Target, the flagellar biosynthesis protein FliW from Arcobacteraceae: MYKVVLPILGFENVETLEIEKLDDLMSFLILGEKTKMSVVNIDGLSKVSFDFQIDEDVLEKLKIKSRDDFNIYFSVVSQNPVEYSIINLVSPIFINEKEKLIGQYVTSEKVEPYLASINKCSTIQ

Starting design, a 71-residue minibinder: SNAEEARAIADLAKIFIFLVKQQGLDNTKEIRKLIKELKKAIREWEKNPGSKELIQRVIEAKQRLIEGLHQ

Backbone model:
Amino acid sequence: MYKVVLPILGFENVETLEIEKLDDLMSFLILGEKTKMSVVNIDGLSKVSFDFQIDEDVLEKLKIKSRDDFNIYFSVVSQNPVEYSIINLVSPIFINEKEKLIGQYVTSEKVEPYLASINKCSTIQ
Amino acid sequence: SNAEEARAIADLAKIFIFLVKQQGLDNTKEIRKLIKELKKAIREWEKNPGSKELIQRVIEAKQRLIEGLHQ
């Protein structure tokens, strides 16, 4: 059971949730009886870096003292073929596994939200 | 629904395979074999998407790949 300390967009009434880990990179956030959100760990997205500063209030709510205290996830919408699946890079989701805390970070610094396909977020081969 | 969940599981397994390959983690014969087995399980599920047994086989094949990647 995870405590939601920053609201999940579109699910602001959800105060606790479960996380179903599917593999090292992919998980479901269980947002309701029949509602699951697919998320991908930034570790699978080699062309995506986390390089903006997190507000002190956000760090305090998530009990984050260093990068090792949390994992960064993005919502994903599957496409066919899967290389074109769409990743929401505008609003990352932070998870502190030790403290069982989750929050969606939305920064006012972004001028335009953007979506990217998963193949653009991974290594070119 | 169960059908929507199974589709999501299969799609995310395909995404996982894609990302594993993009990271170059398919660098041994054993990992490539486990990927082949997972792809086969997904294809079998696609032939009968309502089968709870077949989606469970996808989950199990992915678990074996995960374990292989961790050693």
């Amino acid at each position: 059971m995870y405590k939601v300390v920053l609201p999940i967009l579109g699910f602001e009434n959800v105060e606790t949730l479960e996380i179903e880990k599917l593999d090292d990179l992919m998980s479901f956030l269980i947002l309701g009886e029949k509602t699951k959100m697919s998320v991908v760990n930034i570790d699978g997205l080699s062309k995506v870096s986390f390089d903006f500063q997190i507000d002190e209030d956000v760090l305090e709510k998530l009990k984050i003292k260093s990068r090792d205290d949390f994992n960064i996830y993005f919502s994903v919408v599957s496409q066919n073929p899967v290389e074109y699946s769409i990743i929401n890079l505008v609003s990352p989701i932070f998870i502190n596994e030790k403290e069982k805390l989750i929050g969606q970070y939305v920064t006012s610094e972004k001028v335009e939200p953007y979506l990217a396909s998963i193949n653009k977020c991974s290594t070119i081969q | 629904s169960n059908a929507e969940e199974a589709r999501a599981i299969a799609d995310l397994a395909k995404i996982f395979i894609f990302l594993v390959k993009q990271q170059g983690l398919d660098n041994t014969k054993e990992i490539r074999k486990l990927i082949k087995e997972l792809k086969k399980a997904i294809r079998e599920w696609e032939k009968n998407p309502g089968s709870k047994e077949l989606i469970q086989r996808v989950i199990e094949a992915k678990q074996r790949l995960i374990e292989g990647l961790h050693q």

The binder's first helix lies across a largely nonpolar target surface formed by strand residues Met26 and Phe28, loop residues Leu22, Leu25 and Val82, and helical Ile118. Its third helix meets the acidic target loop residues Asp23 and Asp24. All structures and outcomes here are computed, and none is a laboratory measurement. Each round makes substitutions in the best binder so far, called the reference.

Round 1 introduces Leu12Pro, and predicted affinity rises sharply. Leu12, in the first helix, rests on target Leu22, Met26, Phe28 and Ser38, and proline keeps all but Ser38. Binder Ala8 loosens from target Phe28, while binder Glu5 loses both a salt bridge to target Lys36 and an unfavorable approach to target Glu20. Proline tends to bend helices and may reseat this segment, although the contacts do not explain so large a gain. The variant becomes the reference.

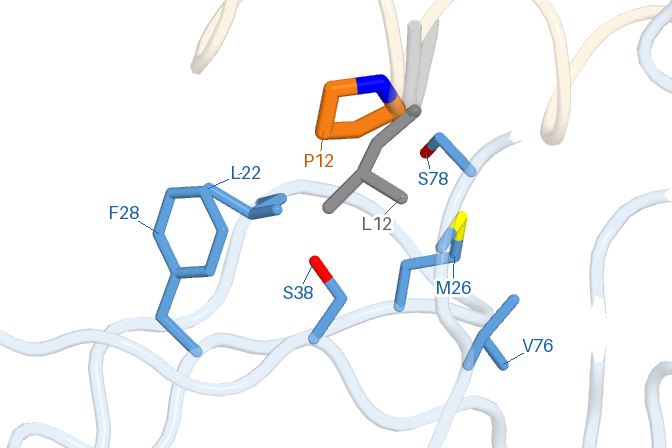
Leu12Pro beside target Leu22, Met26 and Phe28, with the old side chain in gray, the new one in orange and target residues in blue. In every panel, a dashed line is a polar contact in that particular model; the discussion ignores those that don't recur across predictions.

In round 2, the Asp11Ala + Lys62Leu variant is expected to bind far less avidly than the reference. Binder Asp11 touches target Ser78, and Lys62, in the third helix, forms a salt bridge with target Asp23. The variant cannot be placed reliably. Losing the charge pair is a plausible cause, but the two effects are not separable.

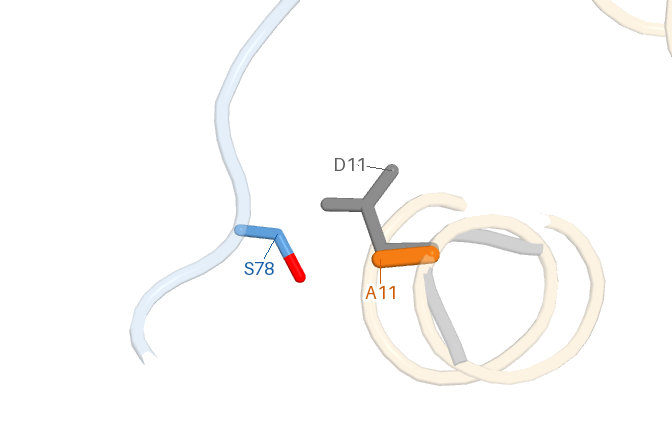
Asp11Ala near target Ser78, with the variant overlaid on the reference pose.

The Lys62Arg variant of round 3, set against the reference, is a much weaker predicted binder. Arginine retains the positive charge that complements target Asp23, yet no dependable complex emerges. Charge alone therefore seems insufficient, and the size or flexibility of lysine may also matter.

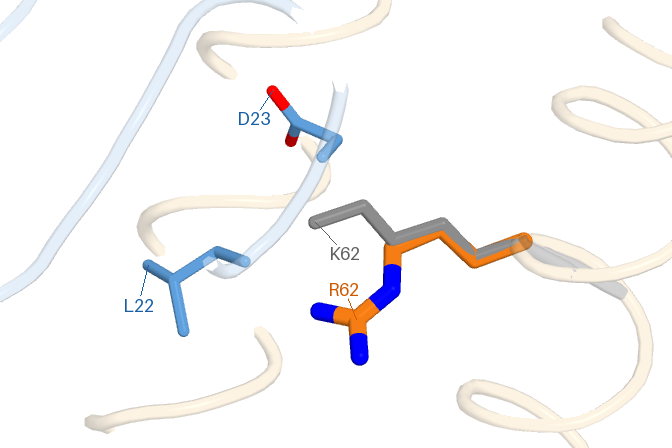
Lys62Arg near target Leu22 and Asp23, overlaid on the reference pose.

In round 4, the binder with Ile66Arg is predicted to underperform the reference by a wide margin. Ile66 lies one helical turn from Lys62 and also leans on target Asp23. Arginine could in principle pair with that carboxylate, but the binder's position becomes uncertain, suggesting that compact nonpolar packing serves better here.

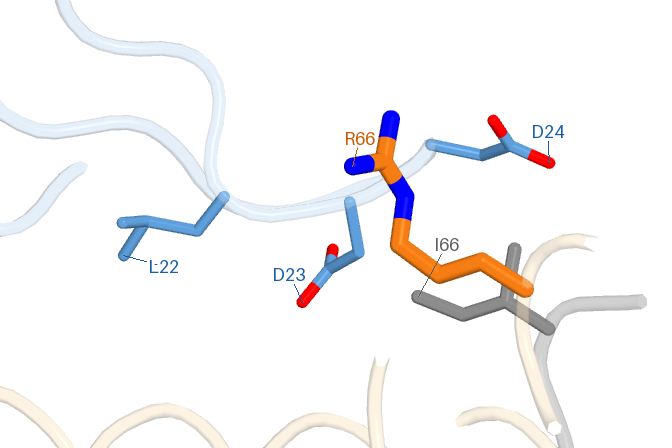
Ile66Arg beside target Leu22, Asp23 and Asp24.

Round 5 combines Gln23Ile + Lys62Leu, and predicted affinity falls steeply. Binder Gln23, late in the first helix, hydrogen bonds to the backbone of target Asp43 and touches Gly44. Aliphatic side chains can supply neither this bond nor the Lys62 salt bridge, and either loss could explain why the variant has no well-defined placement.

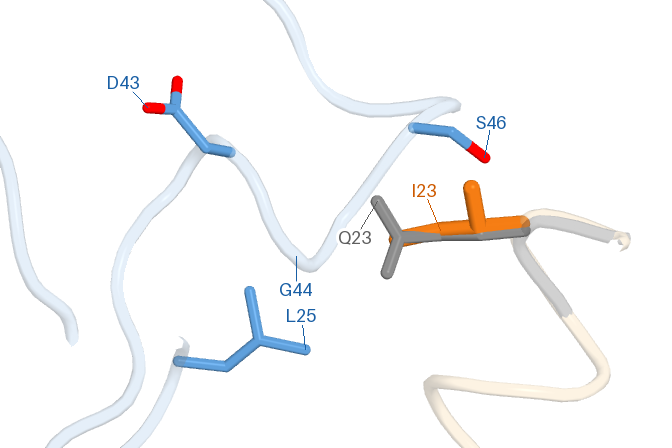
Gln23Ile near target Asp43 and Gly44, overlaid on the reference pose.

In round 6, the Ile15Thr variant is expected to bind much less avidly than the reference. Binder Ile15 sits mid-interface against target Met26, Ser78 and Val82. Threonine keeps the branched shape but is smaller and brings a hydroxyl into mostly nonpolar surroundings, which may be why no clear binding mode remains.

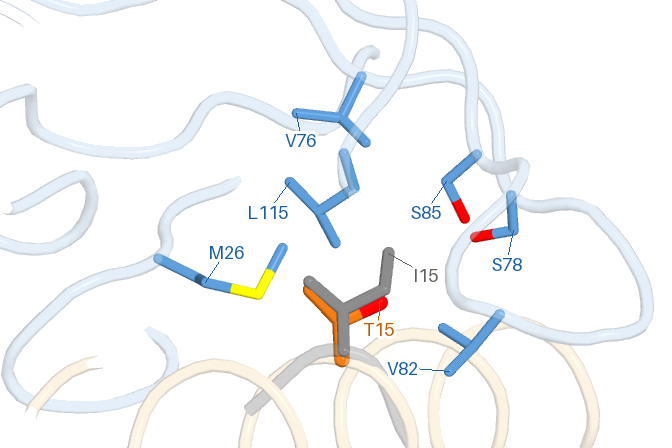
Ile15Thr among target Met26, Ser78 and Val82, overlaid on the reference pose.

The Phe18Trp + Gln23Glu variant of round 7 is a far weaker binder than the reference in the prediction. Binder Phe18 lies against target Glu83 and Leu115, where tryptophan would need more room. Glutamate lacks the hydrogen bond donor of Gln23 and would bring negative charge near target Asp43. Either could account for the unresolved complex.

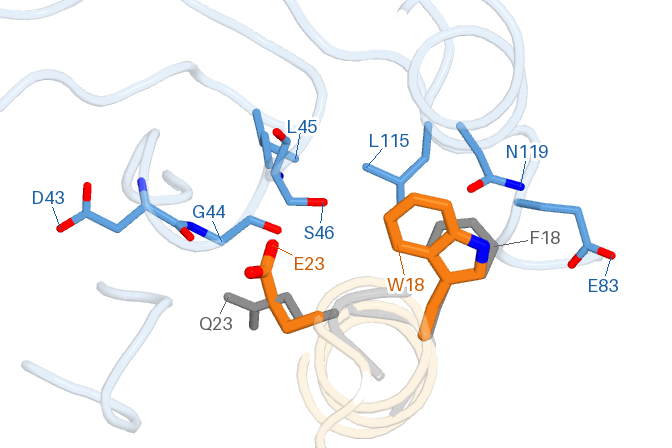
Phe18Trp + Gln23Glu near target Asp43, Gly44, Glu83 and Leu115, overlaid on the reference pose.

In round 8, the binder with Lys62Glu + Ile66Lys is predicted to fall well short of the reference. Both original residues contact target Asp23, and the variant finds no credible fit. Glutamate probably repels that aspartate, and a lysine one turn along does not rescue the design.

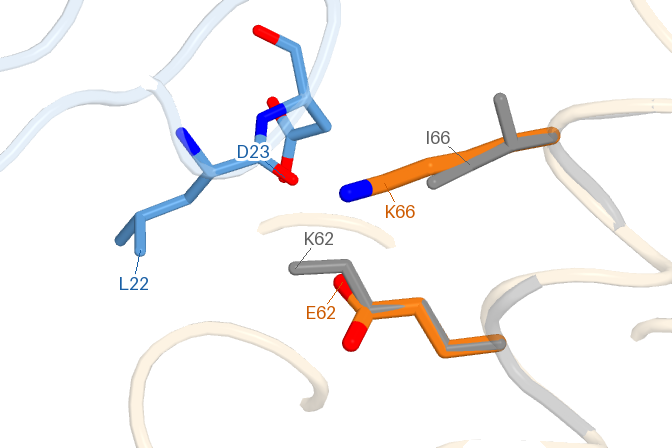
Lys62Glu + Ile66Lys near target Leu22 and Asp23, overlaid on the reference pose.

Round 9 pairs Phe16Ile + Gln22Arg, and computed affinity drops greatly. Binder Phe16 covers target Asp23 and Leu25, whereas binder Gln22 only grazes target Gly44, Ser46, Leu115 and Ile118. The variant's orientation is undetermined. Loss of the aromatic ring may be responsible, though the longer, charged arginine could also contribute.

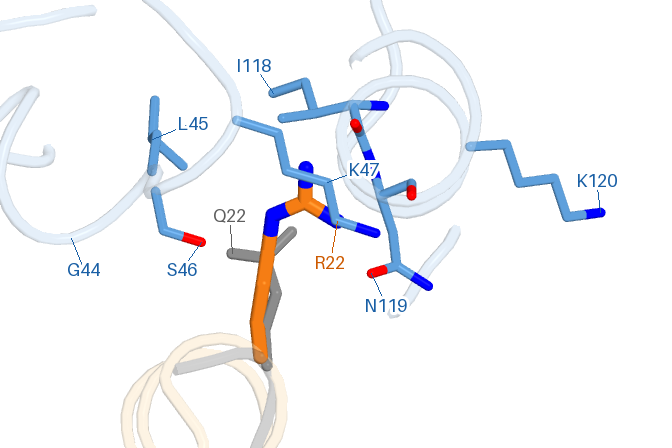
Gln22Arg near target Gly44, Ser46 and Ile118, overlaid on the reference pose.

In round 10, the Ala8Phe + Lys62Met variant is expected to bind far less avidly than the reference. Binder Ala8 lightly brushes target Phe28, while Lys62 pairs with target Asp23. The variant docks differently, with Phe8 on target Leu89 and Met62 in marginal contact with target Ile118, Cys121 and Ser122. Added bulk, the missing salt bridge or both may displace it.

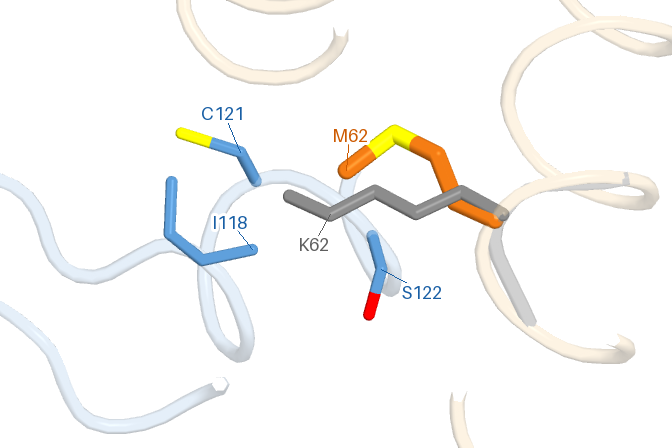
Lys62Met near target Ile118, Cys121 and Ser122, with the previous binder overlaid on the new pose.

The Phe16Tyr variant of round 11, compared with the reference, is a much poorer predicted binder. Only a hydroxyl is added to the ring lying on target Asp23 and Leu25, yet the complex can no longer be modelled with confidence. The fit may be too close to accept an extra polar group.

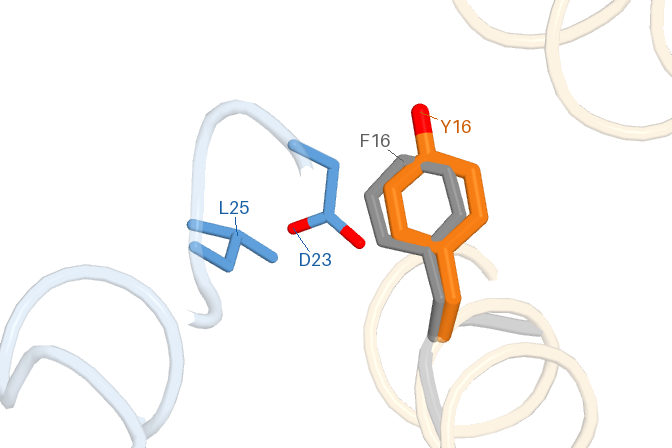
Phe16Tyr beside target Asp23 and Leu25, overlaid on the reference pose.

In round 12, the binder with Pro12Glu is predicted to trail the reference badly. Pro12 sits on target Leu22, Met26 and Phe28, and glutamate yields no reliable arrangement. Since both leucine and proline dock here, the likely problem is the cost of burying a carboxylate against a hydrophobic patch.

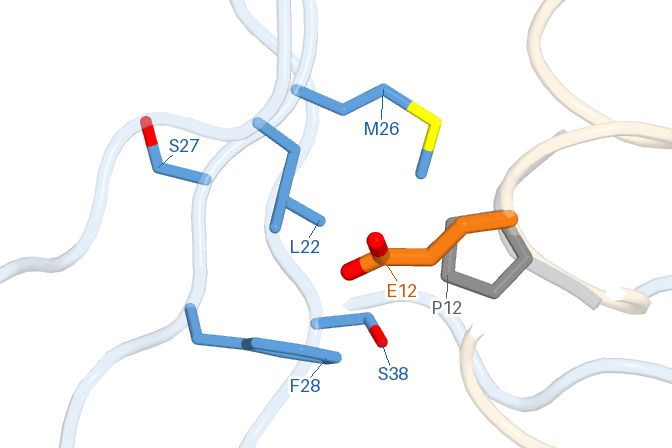
Pro12Glu near target Leu22, Met26 and Phe28, overlaid on the reference pose.

Round 13 introduces Leu19Met, and predicted affinity goes down markedly. Binder Leu19 nestles against target Leu25 and Leu115. Methionine is similarly nonpolar but leaves the docking ambiguous, so the branched shape of leucine may matter as well as its hydrophobicity.

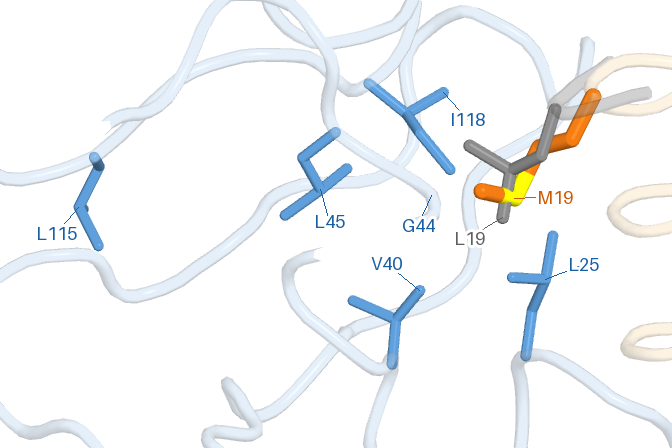
Leu19Met among target Leu25, Val40, Leu115 and Ile118.

In round 14, the Phe16Met + Leu19Phe variant is expected to bind much less avidly than the reference. Both binder positions normally contact target Leu25, and the pair effectively moves the aromatic ring one turn along the helix. No convincing complex results, consistent with a surface that needs particular nonpolar shapes in particular places.

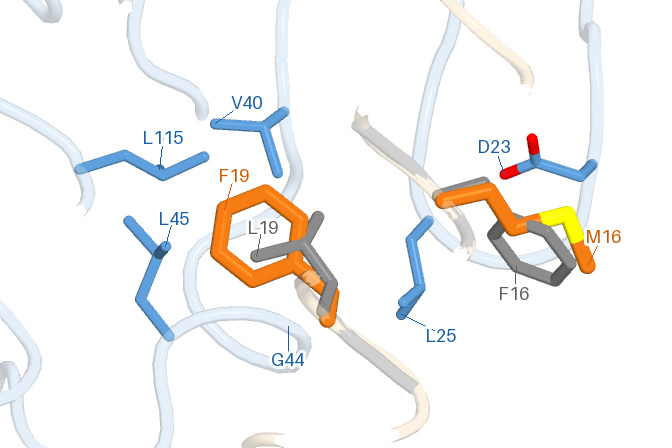
Phe16Met + Leu19Phe around target Asp23, Leu25 and Leu115, overlaid on the reference pose.

The Leu19Ser + Gln23Asn variant of round 15 is a far weaker modelled binder than the reference. Serine gives up the hydrophobic bulk facing target Leu25 and Leu115, and asparagine may be too short to reach the backbone of target Asp43. The placement is unreliable, and neither substitution can be singled out.

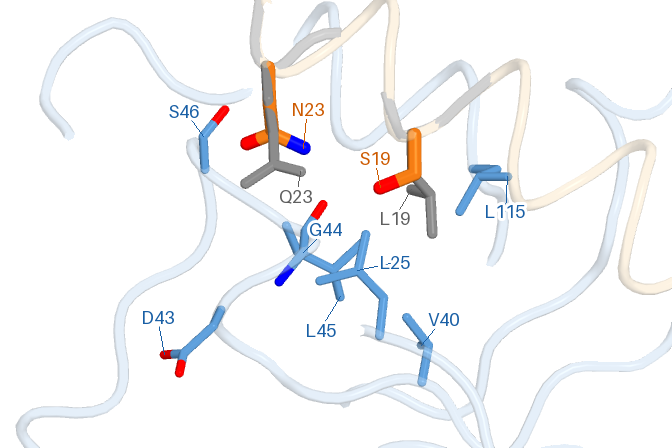
Leu19Ser + Gln23Asn near target Leu25, Asp43 and Leu115, overlaid on the reference pose.

In round 16, the binder with Phe16Gly + Leu19Val is predicted to lag far behind the reference. Both substitutions shrink side chains that cover target Leu25, and glycine also tends to destabilize helices. Poorer packing is a reasonable explanation for the lack of a defined complex.

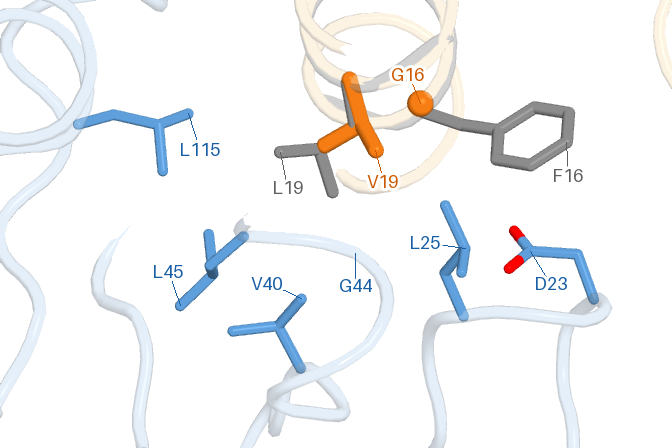
Phe16Gly + Leu19Val near target Asp23, Leu25 and Leu115, overlaid on the reference pose.

Round 17 combines Ala8Asp + Gln22Thr, and predicted affinity goes up. Where binder Ala8 only skims target Phe28, Asp8 rests against it and forms a salt bridge with target Lys36. At the other end of the helix, the loosely engaged Gln22 gives way to a threonine that hydrogen bonds to target Ser122 and lies against Ser122, Thr123 and Ile124. Its backbone also hydrogen bonds to that of target Gln125. Either set of new contacts could underlie the gain, and both substitutions are carried into the new reference.

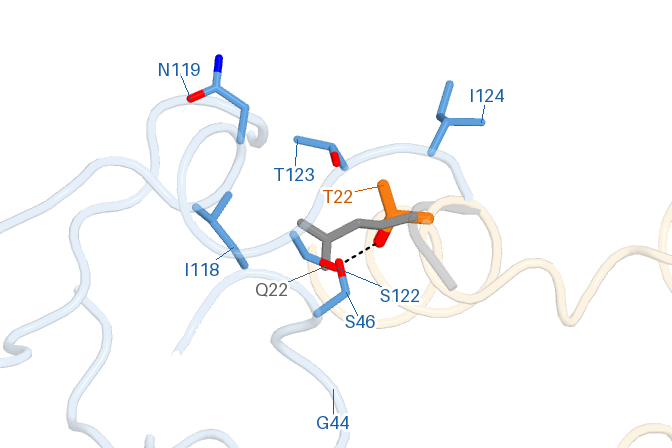
Gln22Thr beside target Ser122, Thr123 and Ile124.

In round 18, the Lys14Leu variant is expected to bind far less avidly than this reference. Lys14, in the first helix, lies along target Val82, but leucine meets target Leu45 instead as the binder shifts. The Asp8 salt bridge is lost, as are the contacts of binder Thr22 with target Thr123 and binder Gln23 with target Gly44. The added hydrophobicity may favor a different seating at the expense of the rest of the interface.

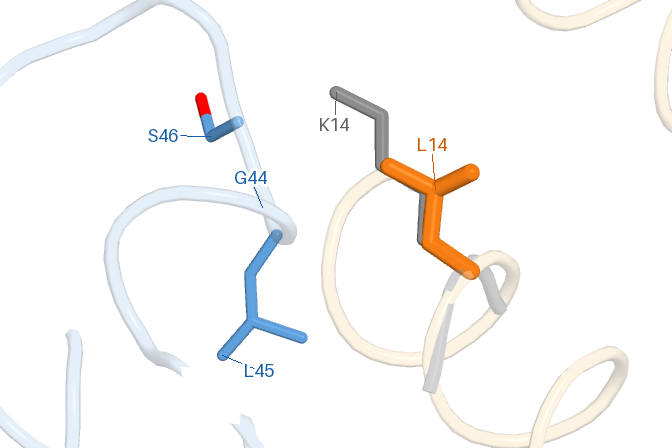
Lys14Leu near target Gly44, Leu45 and Ser46, with the previous binder overlaid on the new pose.

The Ile15Trp variant of round 19, set against the reference, is a much weaker predicted binder. The large indole replaces a side chain fitted against target Met26, Ser78 and Val82, and no trustworthy placement is found. Together with the threonine result, this suggests a need for a medium-sized nonpolar residue.

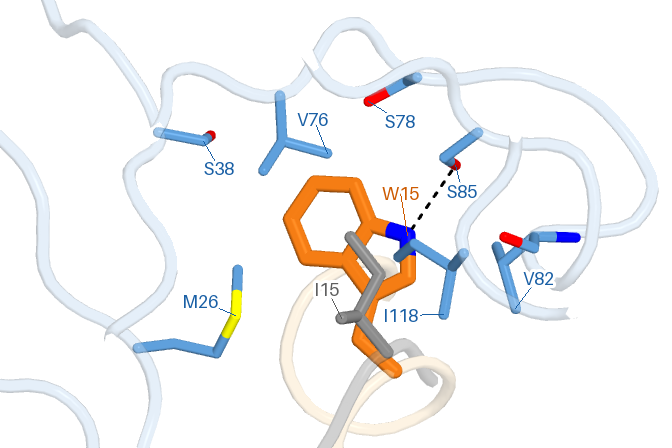
Ile15Trp among target Met26, Ser78 and Val82.

The best design overall is the round 17 variant, which carries Ala8Asp + Leu12Pro + Gln22Thr. It has a confidently modelled interface and is predicted to bind far more strongly than the starting design.

Final sequence: SNAEEARDIADPAKIFIFLVKTQGLDNTKEIRKLIKELKKAIREWEKNPGSKELIQRVIEAKQRLIEGLHQ

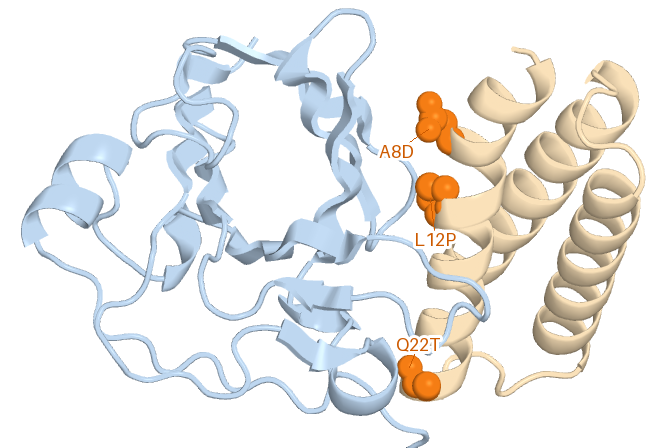
The final complex, with the target in pale blue, the binder in pale orange and the side chains that differ from the start as orange spheres.

For this target, the predictions favor a closely fitted nonpolar face on the binder's first helix. Pro12 meets target Leu22 and Phe28, Ile15 meets target Met26 and Val82, and Phe16 and Leu19 share target Leu25. Even conservative changes at positions 15, 16 and 19 are predicted to weaken binding greatly. Binder Phe18 extends this face to target Glu83, Ile118 and Asn119, though it is never varied alone.

Around that core, the predictions favor polar side chains with specific partners. These are Asp8 for target Lys36, Thr22 for target Ser122 and Gln23 for the backbone of target Asp43, although none is tested in isolation. In the third helix, Lys62 and Ile66 engage target Asp23, and the unvaried His70 hydrogen bonds to target Asp24. The modelled results argue against an acid at position 12, leucine in place of Lys14, changes in size or polarity within the core, and arginine at position 62 or 66, despite the acidic loop nearby.